The target is the head decoration protein from Eubacteriales.

Target sequence: MSKRLDENLGTVGYDGLIVTNEPVADVVTVTLAASQGVLARGTVITGTAGGEMSAAAAALAATKAVYILADETDTGTGAAVTATAYRTGHFARNKLSTDGSYTLVAADEEIMRNAGILLSDALDY

Starting nanobody, numbered sequentially along the chain: QVQLVESGGGLVQAGGSLRLSCAASGRTSRTAAMGWFRQAQGKEREFVATIFGFSKSTYYTNSVKGRFTISRDDATNTVYLQMNSLKPEDTAIYYCAAAERNYKDKVGDEDAYDYWGQGTQVTVSS

The two are predicted to dock like this:
């Protein structure tokens, strides 16, 4: 093992969003469109690559970027804001959010899997 | 931080229409959603409809789908509930509510809403 031992044992994050360390939850900086209110950690965000991301409100498009918001972010007013997001990783399906009650469907999950975002059902404690 | 003022309630005959308004003031651009709940006498408050501020996606409880329409005017920070084909069972106090955060599967959960108006009475006579 080239990493610390605890990184290779599989871990469940404090809030249960990250199911395991495989694949690695790789972080990047993204831009969020303003005026979306406060977006929770675990929000599925999508948009044109390199552009402004919005909380998913409908079926994902295979031609758009998709990420999982890493930190609760106040999107403010007027100007787009920067945020930290996961571009890959293994996440608990039941810990994800959208712009409301839109529920991800199998086609969305396949788009996410092709982007390196794996979902599974994790039991809540 | 967000103040909500309802108007438009009143008495209407069954089959009639009524339009509720909810004017928001304060930090309205920080709200993810605005919507309506209602409480009939002797019952728990129940979800009616919500509209999201950015996407404008709308959600309705089943008993009002096709009869009620929620909309939002961003220029005035006002949310409307157009209520058509009213029935006596729609009689209730209608509350405007606003949520700062998007939460999975909580559109109909009053705990997801941070700000509330004082309510406006809607009475539908049979």
């Amino acid at each position: 093992m080239s990493k610390r031992l605890d990184e290779n044992l599989g871990t469940v994050g404090y809030d249960g969003l990250i199911v395991t360390n495989e694949p690695v939850a790789d972080v990047v900086t993204v831009t969020l469109a303003a005026s979306q209110g406060v977006l929770a950690r675990g929000t599925v965000i999508t948009g044109t690559a390199g552009g402004e991301m919005s909380a998913a409100a409908a079926a994902l498009a295979a031609t758009k970027a998709v990420y999982i918001l890493a930190d609760e972010t106040d999107t403010g007013t007027g100007a787009a804001v920067t945020a930290t997001a996961y571009r890959t990783g293994h996440f608990a399906r039941n810990k994800l959010s959208t712009d409301g009650s839109y529920t991800l469907v199998a086609a969305d999950e396949e788009i996410m899997r092709n982007a390196g975002i794996l979902l599974s059902d994790a039991l809540d404690y | 931080q967000v103040q909500l003022v309802e108007s438009g309630g009143g008495l209407v005959q069954a089959g009639g229409s009524l339009r509720l308004s909810c004017a928001a003031s304060g930090r309205t651009s920080r709200t993810a959603a605005m919507g309506w709940f209602r409480q009939a006498q002797g019952k728990e408050r129940e979800f009616v409809a919500t509209i999201f501020g950015f996407s404008k996606s709308t959600y309705y409880t089943n008993s009002v789908k096709g009869r009620f329409t929620i909309s939002r005017d961003d220029a005035t920070n006002t949310v409307y509930l157009q209520m058509n084909s009213l029935k006596p069972e729609d009689t209730a106090i209608y509350y405007c509510a606003a949520a700062e955060r998007n939460y999975k599967d909580k559109v109909g959960d009053e705990d997801a809403y941070d700000y509330w108006g004082q309510g406006t009475q809607v009475t539908v006579s049979s």

All structures and changes in binding described here are computed predictions, with no measurement to confirm them.

## Step 1: F52Y+Y59L

F52Y+Y59L, in the binder's CDR2, is predicted to strengthen binding and becomes the baseline. Y52 keeps the ring against target D99 and G100, reaches S101, and hydrogen-bonds to the G100 backbone, presumably through its new hydroxyl. L59 rests on target S101 as the tyrosine did, and binder S57 gains a hydrogen bond to that serine. The added polar contacts plausibly help, though neither substitution is tested alone.

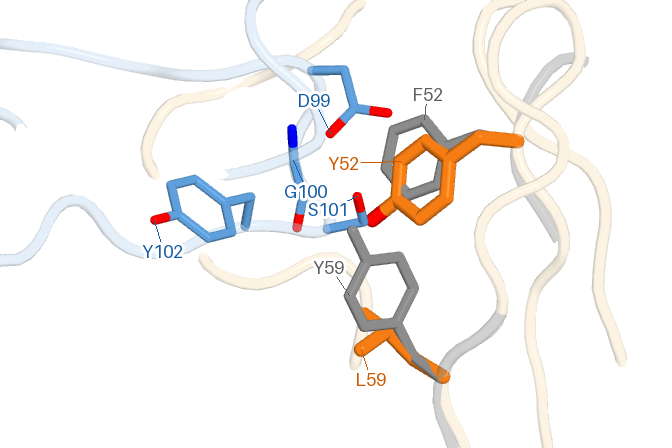
F52Y+Y59L beside target D99, G100 and S101, with old side chains gray, new ones orange and target residues blue. Here and below, any dashes link polar atoms that lie close in one sampled model; only those that persist from model to model count as bonds in the text.

## Step 2: R30K+F54L+S55G+L59A

With R30K+F54L+S55G+L59A, predicted affinity falls sharply, and the baseline stays. The variant has no reliable pose, so only the old contacts offer clues. Binder R30 forms a salt bridge with target D74, F54 lies against A33, Q36 and S54, S55 hydrogen-bonds to D99, and L59 touches S101. Trimming all these side chains probably removes too much support.

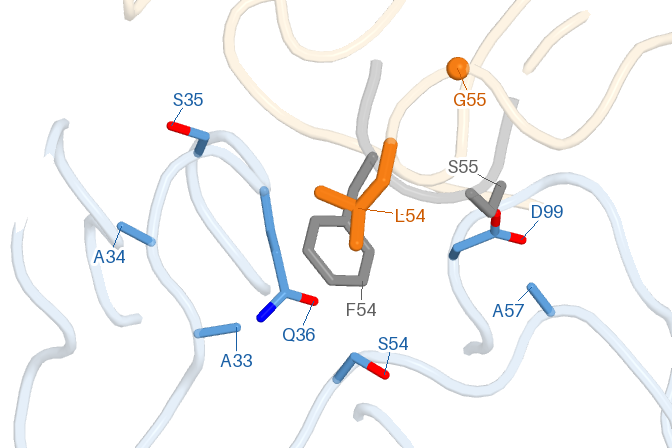
F54L+S55G overlaid on the baseline pose, near target A33, Q36, S54 and D99.

## Step 3: N102Y+K104L

N102Y+K104L, in CDR3, ranks far lower and cannot be placed with confidence. Binder K104 only grazes the target, whereas N102 sits against target L39 and D99 and hydrogen-bonds to T43 and the backbones of V38, A40 and T98. A bulky ring is unlikely to fit where that small amide does, making N102Y the likelier cause.

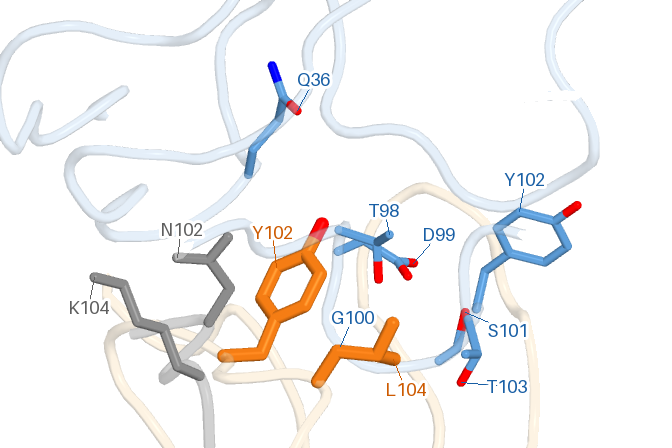
N102Y+K104L overlaid on the baseline pose, near target Q36, T98 and D99.

## Step 4: F54Y+D105S+K106R+V107P

Predicted affinity rises with F54Y+D105S+K106R+V107P, and all four are carried forward. Binder Y54 covers the same target patch as phenylalanine: A33, Q36 and S54. Binder positions 105 and 106 make no lasting contact before or after, 107 still only brushes target G100, and S57 loses its hydrogen bond to target S101. These contacts do not explain the gain.

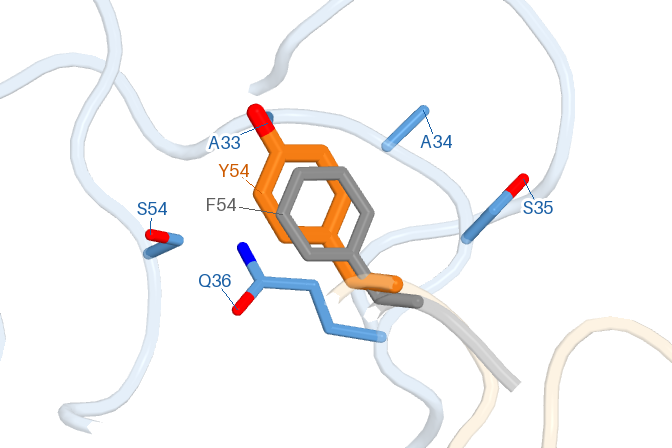
F54Y beside target A33, Q36 and S54.

## Step 5: A32H+A33S

A32H+A33S, in the binder's CDR1, is predicted to be beneficial and joins the baseline. Where A32 hardly reached target Q36 and G37, H32 leans on D99 and hydrogen-bonds to the backbones of Q36 and D99. Binder position 33 still has no steady contact, while S57 regains its bond to target S101. Histidine can both donate and accept hydrogen bonds, which may suit these backbone groups, although A33S could also contribute.

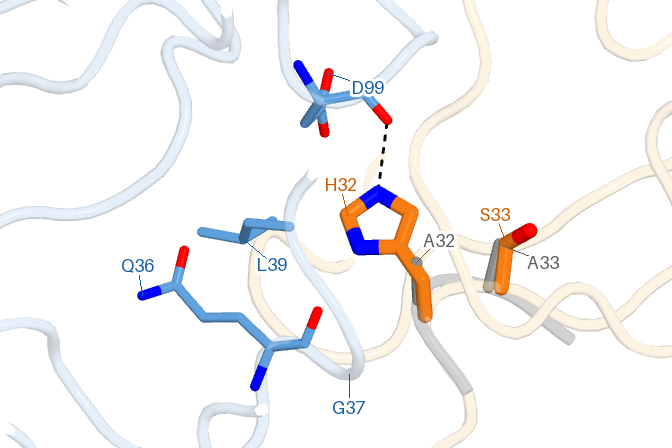
A32H+A33S with target Q36, G37, L39 and D99.

## Step 6: Y52Q+Y54F+S55G+Y103I

Y52Q+Y54F+S55G+Y103I is predicted to weaken binding greatly and yields no trustworthy pose. The binder gives up the Y52 ring on target D99 to S101 and the S55 hydrogen bond to D99. Those losses seem the likeliest causes, since earlier baselines accommodate F54, and binder Y103 only skims target S97.

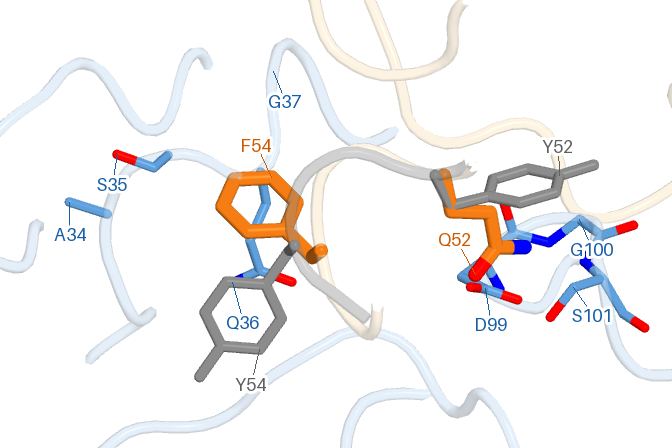
Y52Q+Y54F superimposed on the baseline pose, near target Q36, D99, G100 and S101.

## Step 7: R30T+H32Y

R30T+H32Y ranks far below the baseline, with its placement uncertain. Binder R30 lies on target V38 and pairs with D74, and threonine has neither its reach nor its charge. Tyrosine may also be too long to reproduce the bonds from H32 to the target's Q36 and D99 backbones. Either change could be responsible.

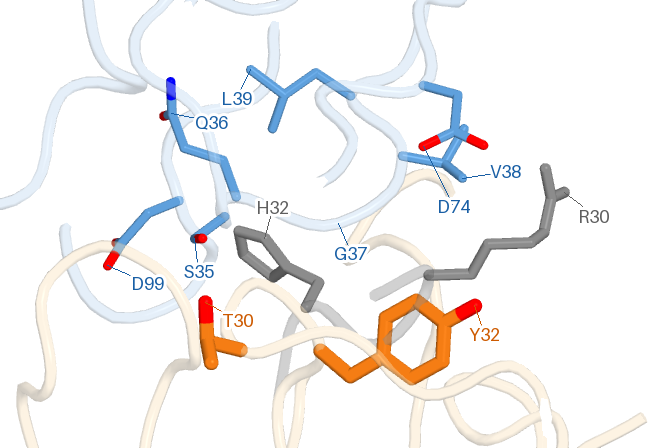
R30T+H32Y overlaid on the baseline pose, near target Q36, V38, D74 and D99.

## Step 8: R30I+T31S+Y54L+Y103W

Predicted affinity drops steeply for R30I+T31S+Y54L+Y103W, and no dependable complex emerges. Isoleucine cannot keep the salt bridge to target D74, and leucine offers no flat ring to target A33, Q36 and S54. Binder T31 and Y103 make only glancing contacts, so their replacements are less obvious suspects.

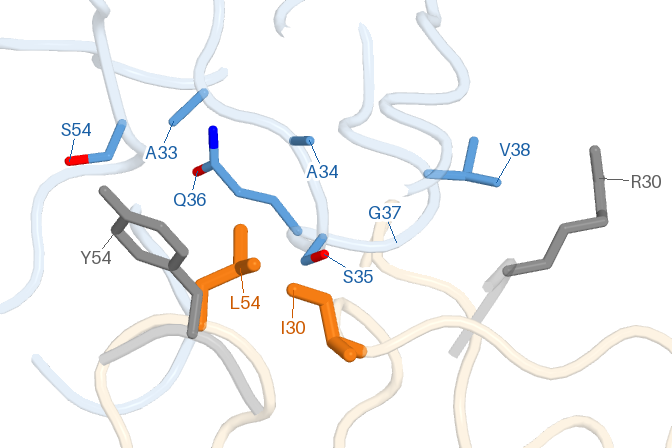
R30I+Y54L superimposed on the baseline pose, near target A33, Q36, V38 and S54.

## Step 9: Y52F+R101Q

Y52F+R101Q is predicted to be strongly deleterious, leaving the pose unresolved. Phenylalanine lacks the hydroxyl to bond with the target G100 backbone. Binder R101 lies against target V38 and forms a salt bridge with E72, which neutral glutamine cannot do. Because the starting design docks with F52, the lost charge may matter more.

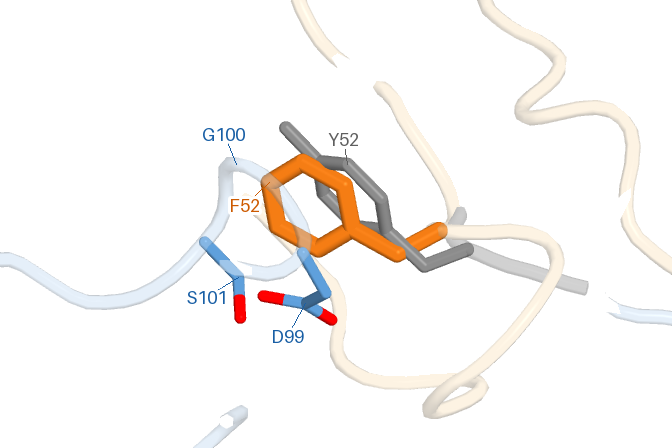
Y52F overlaid on the baseline pose, beside target D99, G100 and S101.

## Step 10: R30L+N102W

R30L+N102W ranks far lower, again without a credible pose. Leucine removes the charge facing target D74, and tryptophan puts a large ring where binder N102 bonds to target T43 and the A40 and T98 backbones. As in step 3, crowding at that polar site is plausible, but its effect is not isolated.

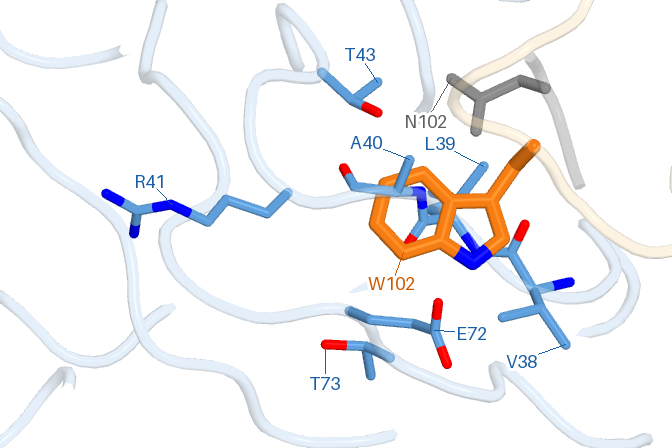
N102W superimposed on the baseline pose, among target V38, L39, A40 and T43.

## Step 11: Y52L+R101Y

A large fall in predicted affinity follows Y52L+R101Y, and the binder's position is undetermined. Leucine lacks the ring and hydroxyl that Y52 presents to target D99 through S101. Tyrosine might still cover target V38, but it cannot replace arginine's charge opposite E72.

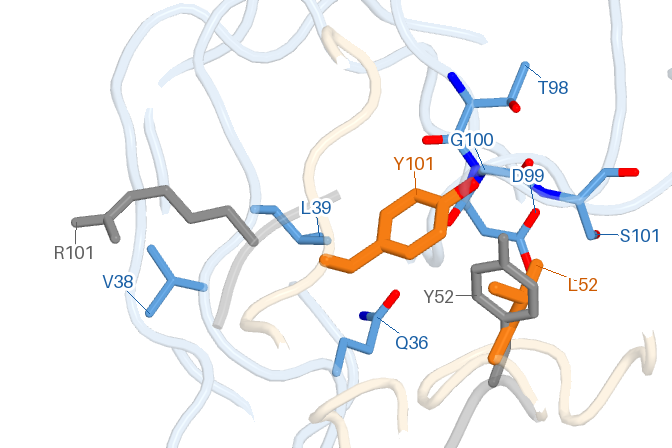
Y52L+R101Y overlaid on the baseline pose, near target V38, D99, G100 and S101.

## Step 12: Y52R+Y54R

Y52R+Y54R is predicted to weaken binding severely and gives no reliable geometry. Both tyrosines lie over mostly small target residues, Y52 around G100 and Y54 around A33 and S54. Flexible, charged arginines probably cover these surfaces poorly, even with acidic target D99 nearby.

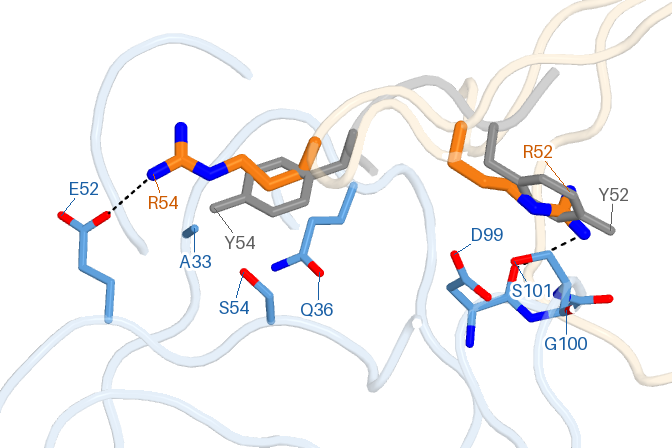
Y52R+Y54R with target A33, Q36, S54, D99 and G100.

## Step 13: S29Y+Y52F+E100D+R101H

S29Y+Y52F+E100D+R101H ranks much lower and finds no convincing pose. Binder E100 bonds to target V38 backbone to backbone, which aspartate could in principle preserve. More suspect are the missing Y52 hydroxyl and a short, mostly neutral histidine facing target E72. Enlarging binder S29 beside target G76 and T77 may add to the cost.

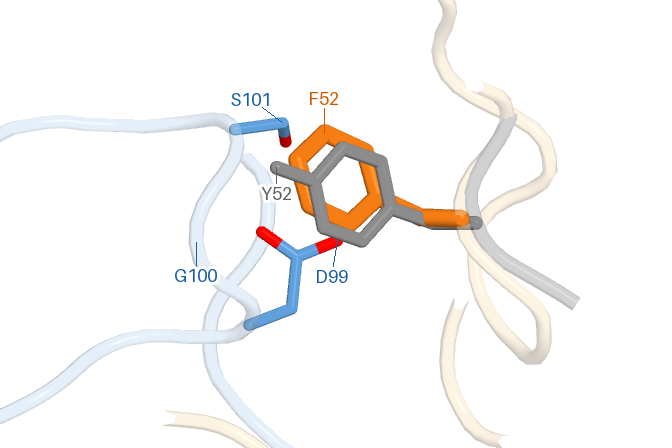
Y52F superimposed on the baseline pose, next to target D99, G100 and S101.

## Step 14: Y54P

Y54P alone lowers predicted affinity greatly and is dropped. Proline still touches target Q36 but loses A33 and S54, and binder S29 comes away from target T77. The lost ring coverage is a likely explanation, though proline may also distort the CDR2 backbone.

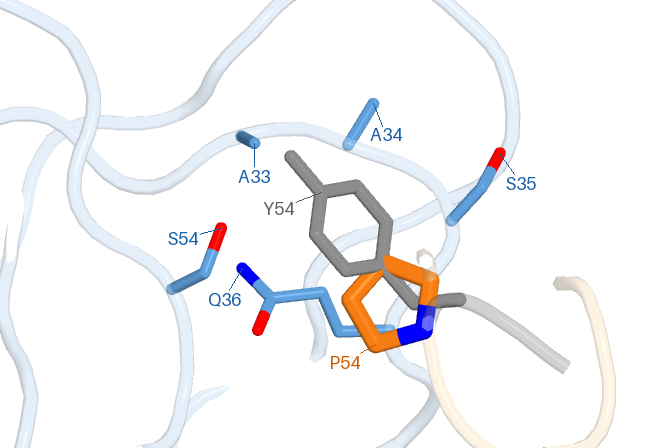
Y54P beside target A33, Q36 and S54.

## Step 15: G53F

G53F is predicted to strengthen binding greatly and becomes the baseline. Neither glycine nor phenylalanine makes steady contact with the target here. Elsewhere, binder L59 settles onto target S101 and binder S29 leaves target T77. These shifts hardly explain so large a gain. One possibility is that replacing flexible glycine steadies the loop carrying Y52 and Y54.

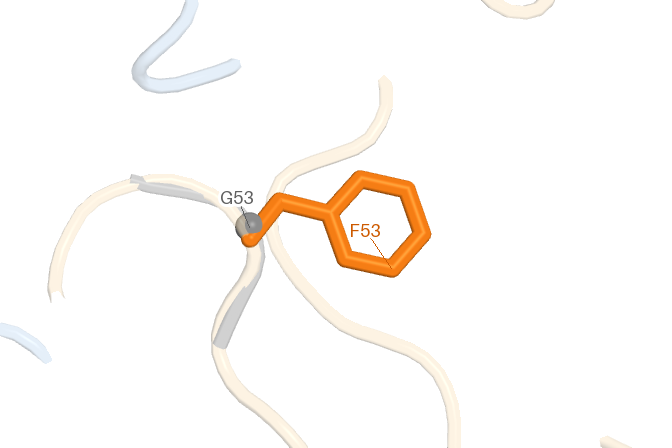
G53F, with no target residue close enough to be drawn.

## Step 16: Y54W+E100Y

Y54W+E100Y ranks far lower and is not kept. W54 still meets target A33, Q36 and S54. Binder Y100 retains the backbone bond to target V38 and adds packing there, while R30 adds packing on target D74. The contacts do not account for the loss, and the two substitutions cannot be separated.

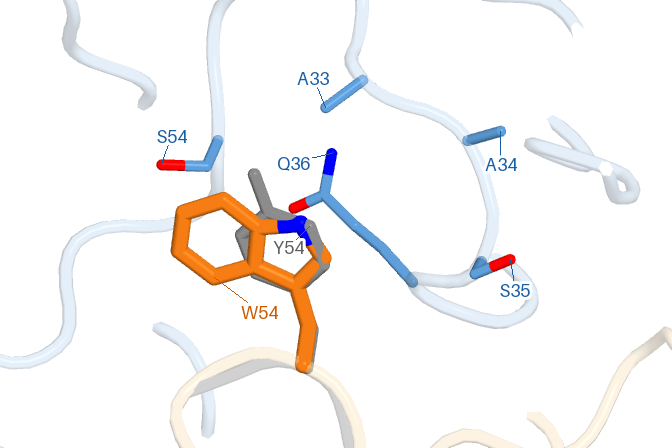
Y54W beside target A33, Q36 and S54.

## What the predictions favor

The best design comes from step 15 and carries A32H+A33S+F52Y+G53F+F54Y+Y59L+D105S+K106R+V107P. It ranks far above the start, with a confidently modelled interface.

Final sequence: QVQLVESGGGLVQAGGSLRLSCAASGRTSRTHSMGWFRQAQGKEREFVATIYFYSKSTLYTNSVKGRFTISRDDATNTVYLQMNSLKPEDTAIYYCAAAERNYKSRPGDEDAYDYWGQGTQVTVSS

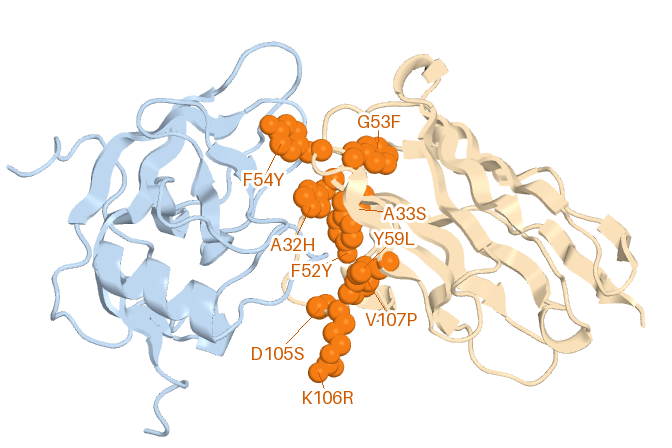
The final complex, with the target pale blue, the binder pale orange and side chains that differ from the start as orange spheres.

The predictions favor a binder that hydrogen-bonds to the backbone of the target's loops. A compact N102 reaches target V38, A40 and T98, H32 links target Q36 and D99, Y52 bonds to target G100, and the main chain of E100 pairs with target V38. Around these, the binder's R30 and R101 supply positive charge opposite target D74 and E72.

In CDR2, the favored designs have tyrosine or phenylalanine at 54 over target A33, Q36 and S54, small hydroxyl side chains at 55 and 57 for target D99 and S101, and leucine at 59. Phenylalanine at 53 is the only predicted gain traced to a single substitution, so residues next to the contacts deserve attention too.

The predictions disfavor proline at binder position 54. They also disfavor combinations that replace either arginine, enlarge N102, strip the ring from 52 or 54, or reduce S55 to glycine, although the individual costs remain inferred. Added aromatic bulk can rank lower even when it adds contacts.